The target is a DUF5655 domain-containing protein from Archaea, of which this sequence may be a single domain. The site is a hydrophobic surface of strands and helices bordered by loops, and the binder is a 122-residue nanobody. Every structure and outcome here is predicted, and none rests on a binding measurement.

Target sequence: MGKFGEGVRTSPTDTYLSILKGGKKFAVVQATSNRLDIGIKLKGVPAKGRFEDSGPWKGMVTHRVRISDPKQIDAELFTWLKQAYDKA

Starting nanobody: QVQLQESGGGLVQAGGSLRLSCAASGTIDFILSMGWYRQAPGKERELVAGILFFGFPFYADSVKGRFTISRDNAKNTVYLQMNSLKPEDTAVYYCAVNVWRRGSGSHIKRYWGQGTQVTVSS

Here is the predicted structure of the unmutated complex.
Amino acid sequence: MGKFGEGVRTSPTDTYLSILKGGKKFAVVQATSNRLDIGIKLKGVPAKGRFEDSGPWKGMVTHRVRISDPKQIDAELFTWLKQAYDKA
Amino acid sequence: QVQLQESGGGLVQAGGSLRLSCAASGTIDFILSMGWYRQAPGKERELVAGILFFGFPFYADSVKGRFTISRDNAKNTVYLQMNSLKPEDTAVYYCAVNVWRRGSGSHIKRYWGQGTQVTVSS
């Protein structure tokens, strides 16, 4: 509650949701025609498995997780988002 | 499409509590965020609280420490627990959701509830 997620703000557009802590972006959600791409800013963590290099979002975030099924919003994704929030 | 059913408003004395709920139904693959906005007479609609799909809540400064947002993903329902209510919290409270549906294009669509009145008497 006040511990986790404190200071979070969102900046939505028609296709894109920026997620910020104290004015600093630490994650983004990008809708595409057939999936969501979750961009995560977590410098210094190597890409592995679903936690890919960011691709077209160079400079904004460091990694990307592709989400095409609601079941892929899971504890592993939450862990990366929490780590990014903590470092922001 | 998406339908929002709001409930829980009413009249309460200052210092009291209310709990709002908003259930989303319809054609939904992903609810990216759910939240509450409020509008007092003569004022612009303002954010009160929101919660992201992975459980990140966020609040307007004026309600921090007094209001708590939560969601039940199985029911596509968001709740706003409002404690230590003040007369300045008096407003119509609107539920809002941002959703995306696979196959509908790249657009995130926002839906609004009809609103529920909260009145806090001094």

Numbering runs sequentially along each chain rather than following an antibody scheme. Each variant is compared with the parent sequence, the best design up to that point.

For the binder carrying His107Asn, in CDR3, predicted association is on par with the parent sequence, and the edit is not kept. His107 only grazes target Asp14, whereas Asn107 makes a backbone-to-backbone hydrogen bond with it and rests against Ala31 and Thr32. These added contacts bring no evident gain.

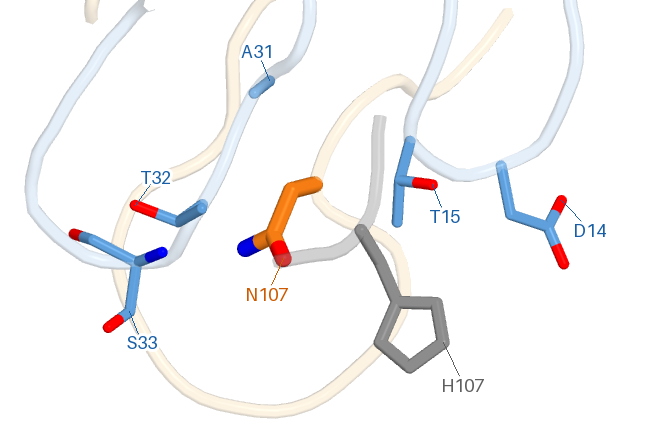
His107Asn beside target Asp14, Ala31 and Thr32, with the old side chain gray, the new one orange and the target blue. These views use one predicted model apiece and draw its polar contacts as dashes; only those that persist from model to model count as bonds in the text.

On this prediction, His107Trp would make binding weaker, so His107 stays. The indole spreads over target Thr15, Ala31, Thr32 and Ser33, but binder Trp100 loses Ala31, Phe30 loses Asp69 and Phe53 loses Val29. The large ring seems to fit at the expense of other contacts.

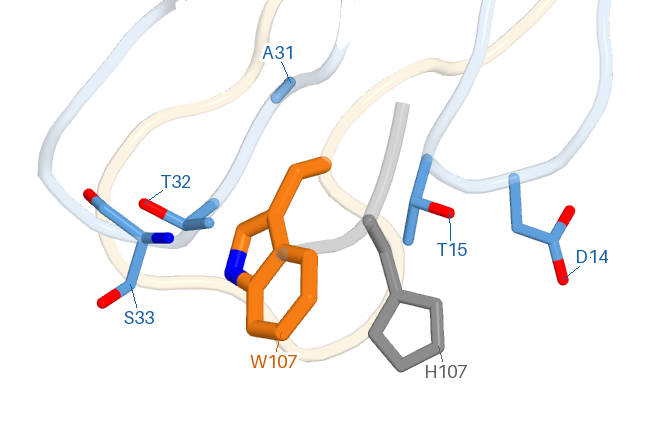
His107Trp with target Thr15, Ala31, Thr32 and Ser33.

Arg102Tyr, also in CDR3, makes predicted binding much weaker and is dropped. Arg102 lies against target Asn34 and hydrogen-bonds to the backbone of Ser68. With tyrosine, no reliable binding pose emerges. A rigid ring probably cannot reproduce the reach and hydrogen bonding of arginine.

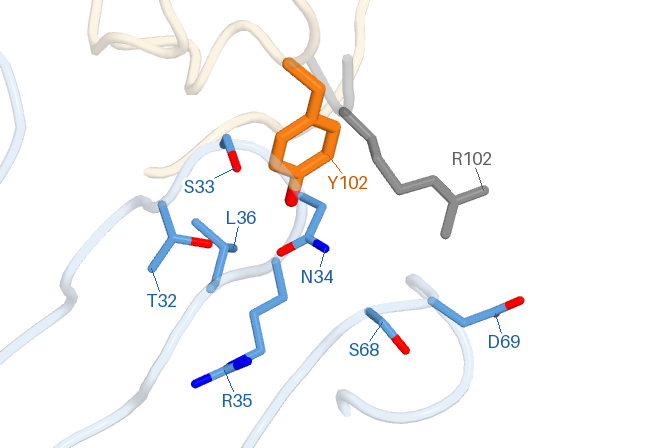
Arg102Tyr, superimposed on the parent's pose, near target Asn34, Ser68 and Asp69.

Leu32Phe, in CDR1, is worth a look because it impairs modelled binding while staying hydrophobic. Leu32 sits against target Val29, but the phenylalanine variant cannot be placed on the target with confidence. The space may be too tight for a ring, and leucine is retained.

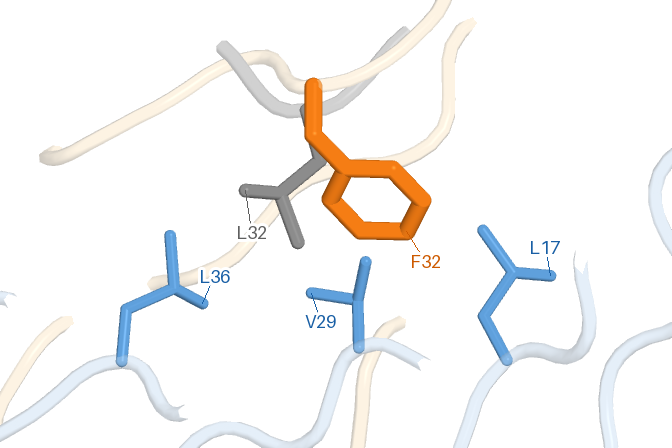
Leu32Phe with target Leu17, Val29 and Leu36.

After Leu52Asn + Ser106Ala, predicted affinity is higher, and this variant becomes the parent sequence. In CDR2, Asn52 keeps leucine's contacts with target Thr10 and Ile19 and adds a hydrogen bond to Thr10, a natural partner for an amide. In CDR3, Ala106 touches Thr32 as serine did. Binder Leu32, Phe53 and Phe54 gain target Leu17, Leu36 and Val29 respectively, while Phe56 loses Tyr85. The hydrogen bond may help, but neither edit is tested alone.

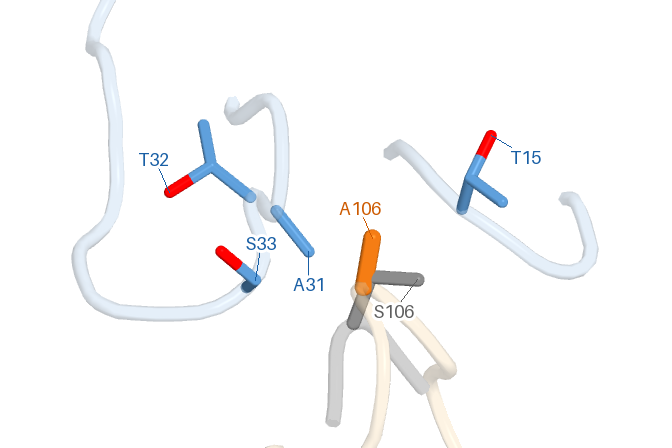
Ser106Ala with target Thr15, Ala31, Thr32 and Ser33.

With Pro57Thr + His107Ser, the modelled interface is better than the parent's, and both edits are carried forward. Pro57, in CDR2, only brushes target Gly5 and Val8, while Thr57 forms backbone hydrogen bonds with Gly5, Gly7 and Val8. Ser107 remains as marginal to Asp14 as histidine was. Replacing proline frees a backbone NH, which plausibly helps pairing with this loop, though the two effects cannot be separated.

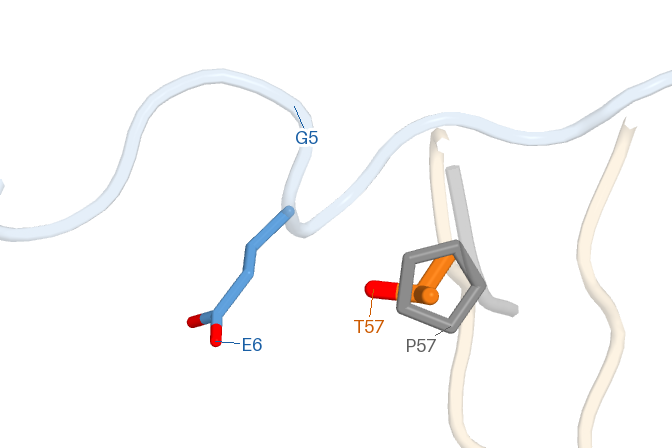
Pro57Thr next to target Gly5 and Glu6.

For the binder carrying Phe30Tyr, in CDR1, predicted association is favored over the parent sequence, and the edit is adopted. Phe30 contacts target Leu36, Ile67, Pro70 and Ile73, whereas Tyr30 keeps only Leu36 and Pro70. The contacts do not explain the gain.

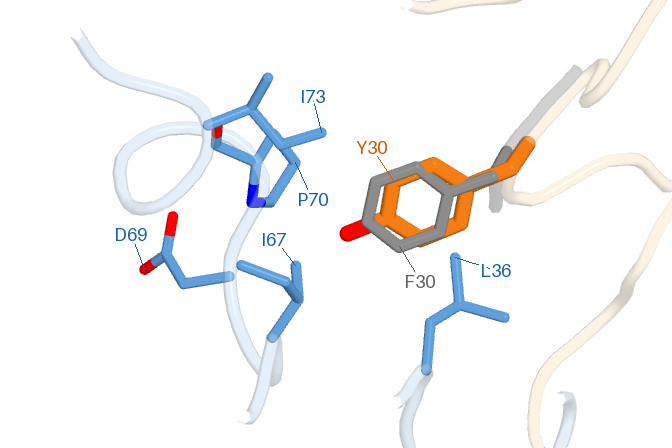
Phe30Tyr among target Leu36, Ile67, Asp69, Pro70 and Ile73.

On this prediction, Arg102Glu would make binding far weaker, so arginine stays. In the current parent, Arg102 lies along target Asn34 and hydrogen-bonds to the backbones of Asn34 and Ser68. Glu102 hardly reaches Asn34. A carboxylate cannot donate hydrogen bonds to backbone carbonyls, and nearby target Asp69 may also repel it.

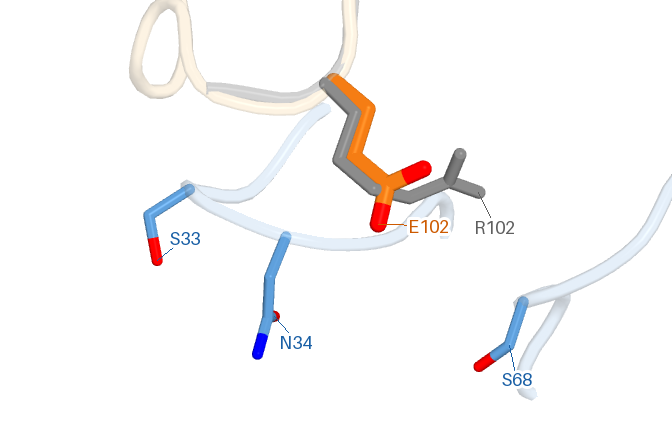
Arg102Glu with target Ser33, Asn34 and Ser68.

Leu32Ala makes predicted binding much weaker and is discarded. Leu32 now nestles against target Leu17 and Leu36, and the alanine variant finds no dependable pose. Taken with the phenylalanine result, this suggests a hydrophobic space that a methyl group underfills and a ring crowds.

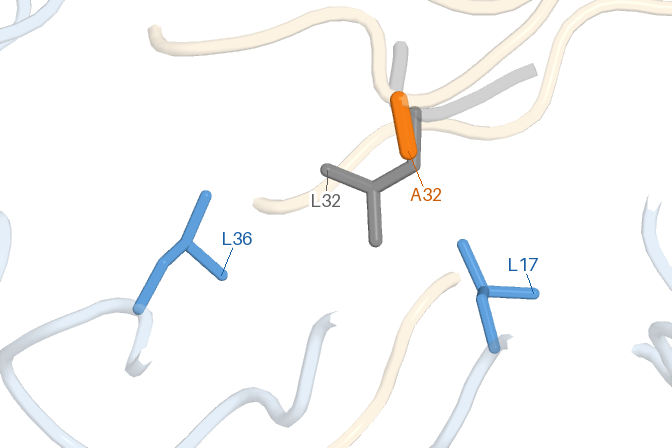
Leu32Ala facing target Leu17 and Leu36.

Ser33Gln + Ser104Glu is worth a look because it impairs modelled binding despite adding contacts. In CDR1, Gln33 rests on target Thr10, which serine only skims, while in CDR3, Glu104 stays as loosely associated with target Ser33 as its predecessor. Binder Leu32 gains Val29 and Phe58 gains Thr10, but Phe53 loses Val29, Phe54 loses Ile73 and Phe56 loses Phe78. The disturbed aromatic packing may outweigh the additions. Neither edit is kept.

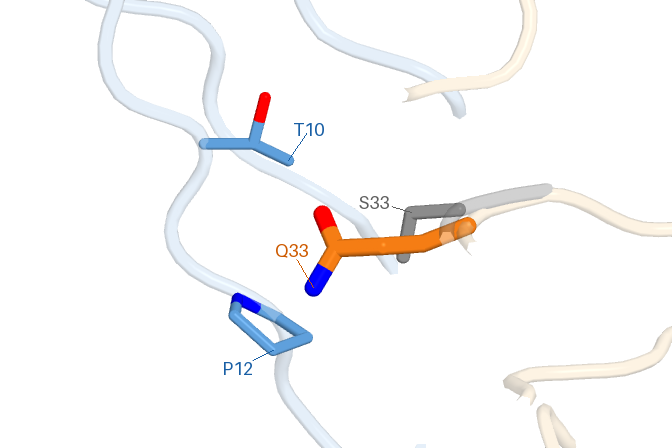
Ser33Gln with target Thr10 and Pro12.

After Tyr30Gln + Ala106Glu, predicted affinity is far lower, and the parent sequence stands. Gln30 trades target Leu36 and Pro70 for Ile73, and Glu106 loses alanine's hold on Thr32. Binder Phe54 shifts from Val29 and Ile73 to Ile19, and Phe56 leaves Phe78, although Trp100 gains Pro70 and Ser107 gains Ala31. Either losing a ring on a nonpolar patch or adding a charge could be responsible.

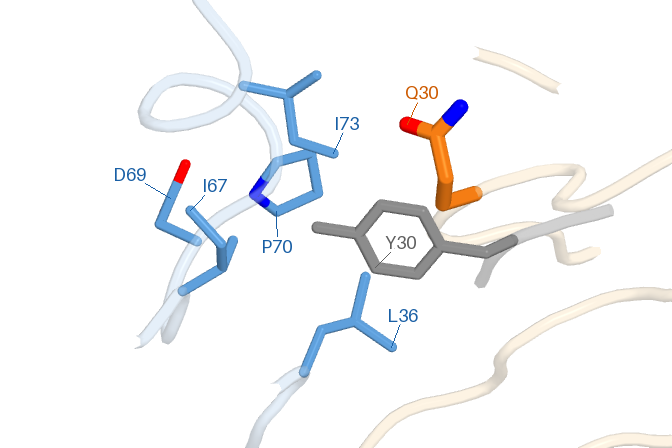
Tyr30Gln with target Leu36, Pro70 and Ile73.

With Phe56Tyr + Gly105Asp, the modelled interface is much worse than the parent's, and both edits are set aside. Phe56, in CDR2, fills a pocket of target Phe4, Gly5, Val8, Ile19, Phe26, Phe78 and Leu81. Tyr56 loses Ile19, Phe78 and Leu81, and binder Phe54 loses Ile73. In CDR3, Asp105 gives up glycine's light contact with Thr32 and Ser33. A hydroxyl may sit poorly in so oily a pocket, though the aspartate could also contribute.

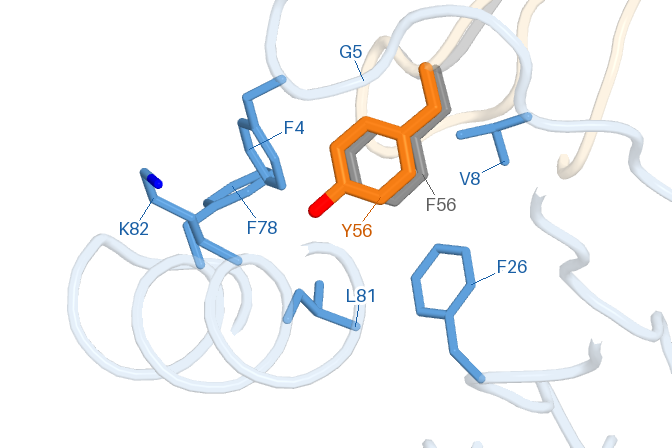
Phe56Tyr with target Phe4, Val8, Phe26, Phe78 and Leu81.

For the binder carrying Trp100Phe + Ala106Glu, predicted association is strongly disfavored relative to the parent sequence, which is retained. Trp100, in CDR3, covers target Ala31, Asn34, Arg35 and Leu36 and hydrogen-bonds to the Thr32 backbone. Phe100, smaller and lacking the indole NH, touches only Ala31 and Thr32. Glu106 keeps Thr32 this time, but binder Phe54 loses Ile73 and Ile108 loses its packing against Asp14. Losing the indole is a plausible cause, although Glu106 also appears in the poorly faring Gln30 variant.

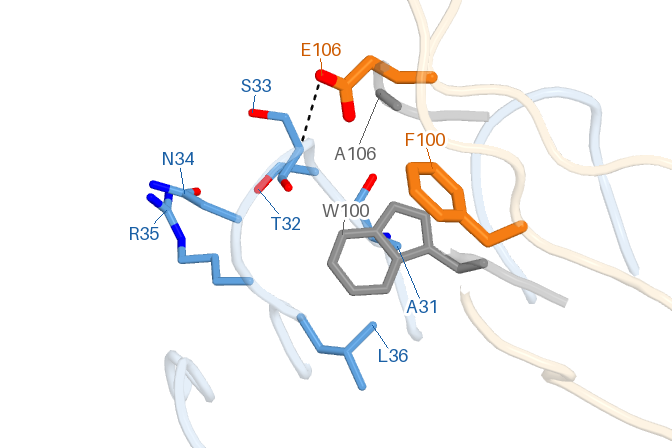
Trp100Phe + Ala106Glu along target Ala31, Thr32, Asn34, Arg35 and Leu36.

On this prediction, Phe56Tyr + Arg102Asn would make binding weaker, and neither edit is adopted. Tyr56 keeps only target Gly5 and Val8 from the pocket and picks up Tyr85. Asn102 preserves the hydrogen bond to Ser68 but loses Asn34. The binder shifts, with Tyr30 moving from Leu36 and Pro70 to Ile73 and Asn52 losing its packing on Thr10. The surviving Ser68 bond may be why this is the mildest loss among the replacements of Arg102.

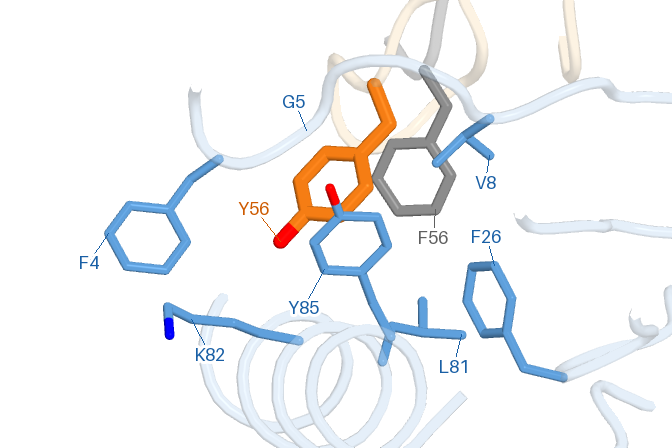
Phe56Tyr near target Gly5, Val8 and Tyr85.

Phe56Met + Ser104Pro makes predicted binding weaker, so the parent sequence is unchanged. Met56 holds much of the pocket but misses target Ile19 and Phe78, and Pro104 loses serine's faint contact with target Ser33. Binder Phe54 picks up Ile19, while Tyr30 loses Leu36. Methionine may fill the pocket less fully than a ring, and proline may constrain CDR3.

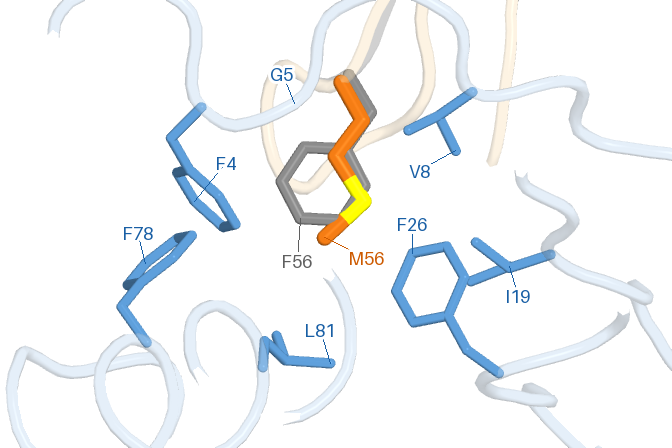
Phe56Met with target Phe4, Ile19, Phe26, Phe78 and Leu81.

Asn52Phe + Arg102Gln is worth a look because it severely impairs modelled binding. Phe52 reaches target Phe4 and Ile19 but gives up Thr10 and its hydrogen bond, and Gln102 makes no lasting contact in place of arginine's bonds to Asn34 and Ser68. The binder moves, with Tyr30 exchanging Leu36 for Ile73 and Phe54 losing Val29 and Ile38. The new hydrophobic contacts apparently cannot replace two polar anchors, and both edits are dropped.

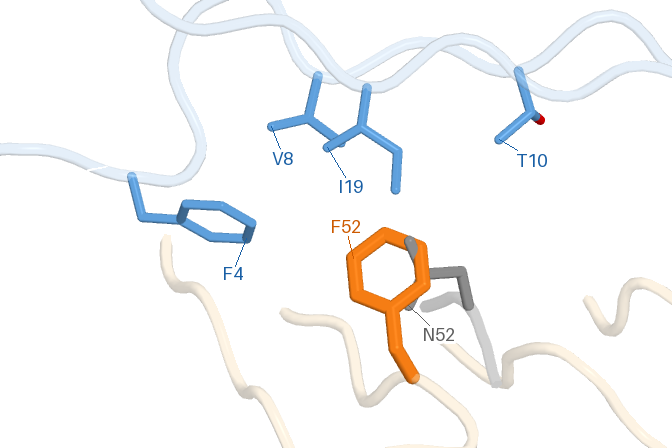
Asn52Phe with target Phe4, Val8, Thr10 and Ile19.

The best design overall carries Phe30Tyr + Leu52Asn + Pro57Thr + Ser106Ala + His107Ser. It is predicted to bind far better than the starting nanobody, with a confidently modelled interface.

Final sequence: QVQLQESGGGLVQAGGSLRLSCAASGTIDYILSMGWYRQAPGKERELVAGINFFGFTFYADSVKGRFTISRDNAKNTVYLQMNSLKPEDTAVYYCAVNVWRRGSGASIKRYWGQGTQVTVSS

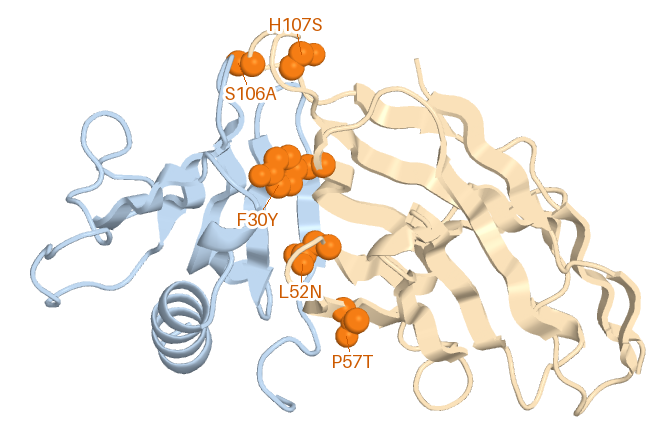
The final complex, with the target pale blue, the binder pale orange and side chains that differ from the start shown as orange spheres.

Against this target, the predictions favor a hydrophobic center with hydrogen bonds around its edge. Binder Phe53, Phe54 and Phe56 cover the nonpolar surface, with Phe56 in the pocket lined by target Phe4, Phe26, Phe78 and Leu81. Binder position 32 suits leucine, and position 30 prefers tyrosine to phenylalanine. At the edge, the favored binder has Asn52 bonding to target Thr10, a non-proline residue at 57 pairing with the Gly5 to Val8 backbone, and Trp100 and Arg102 gripping the Thr32 to Asn34 loop, with the arginine also reaching Ser68. Binder Gly103 and Ile108 add backbone bonds to target Ser33 and Asp14, though neither is varied.

The predictions argue against replacing binder Arg102, resizing Leu32 or putting a bulky ring at 107. Variants that replace Phe56 or Trp100, or add acidic residues at 104 to 106, also fare worse, although each carries a second edit. Extra contacts at one position tend not to pay when they loosen the existing aromatic packing.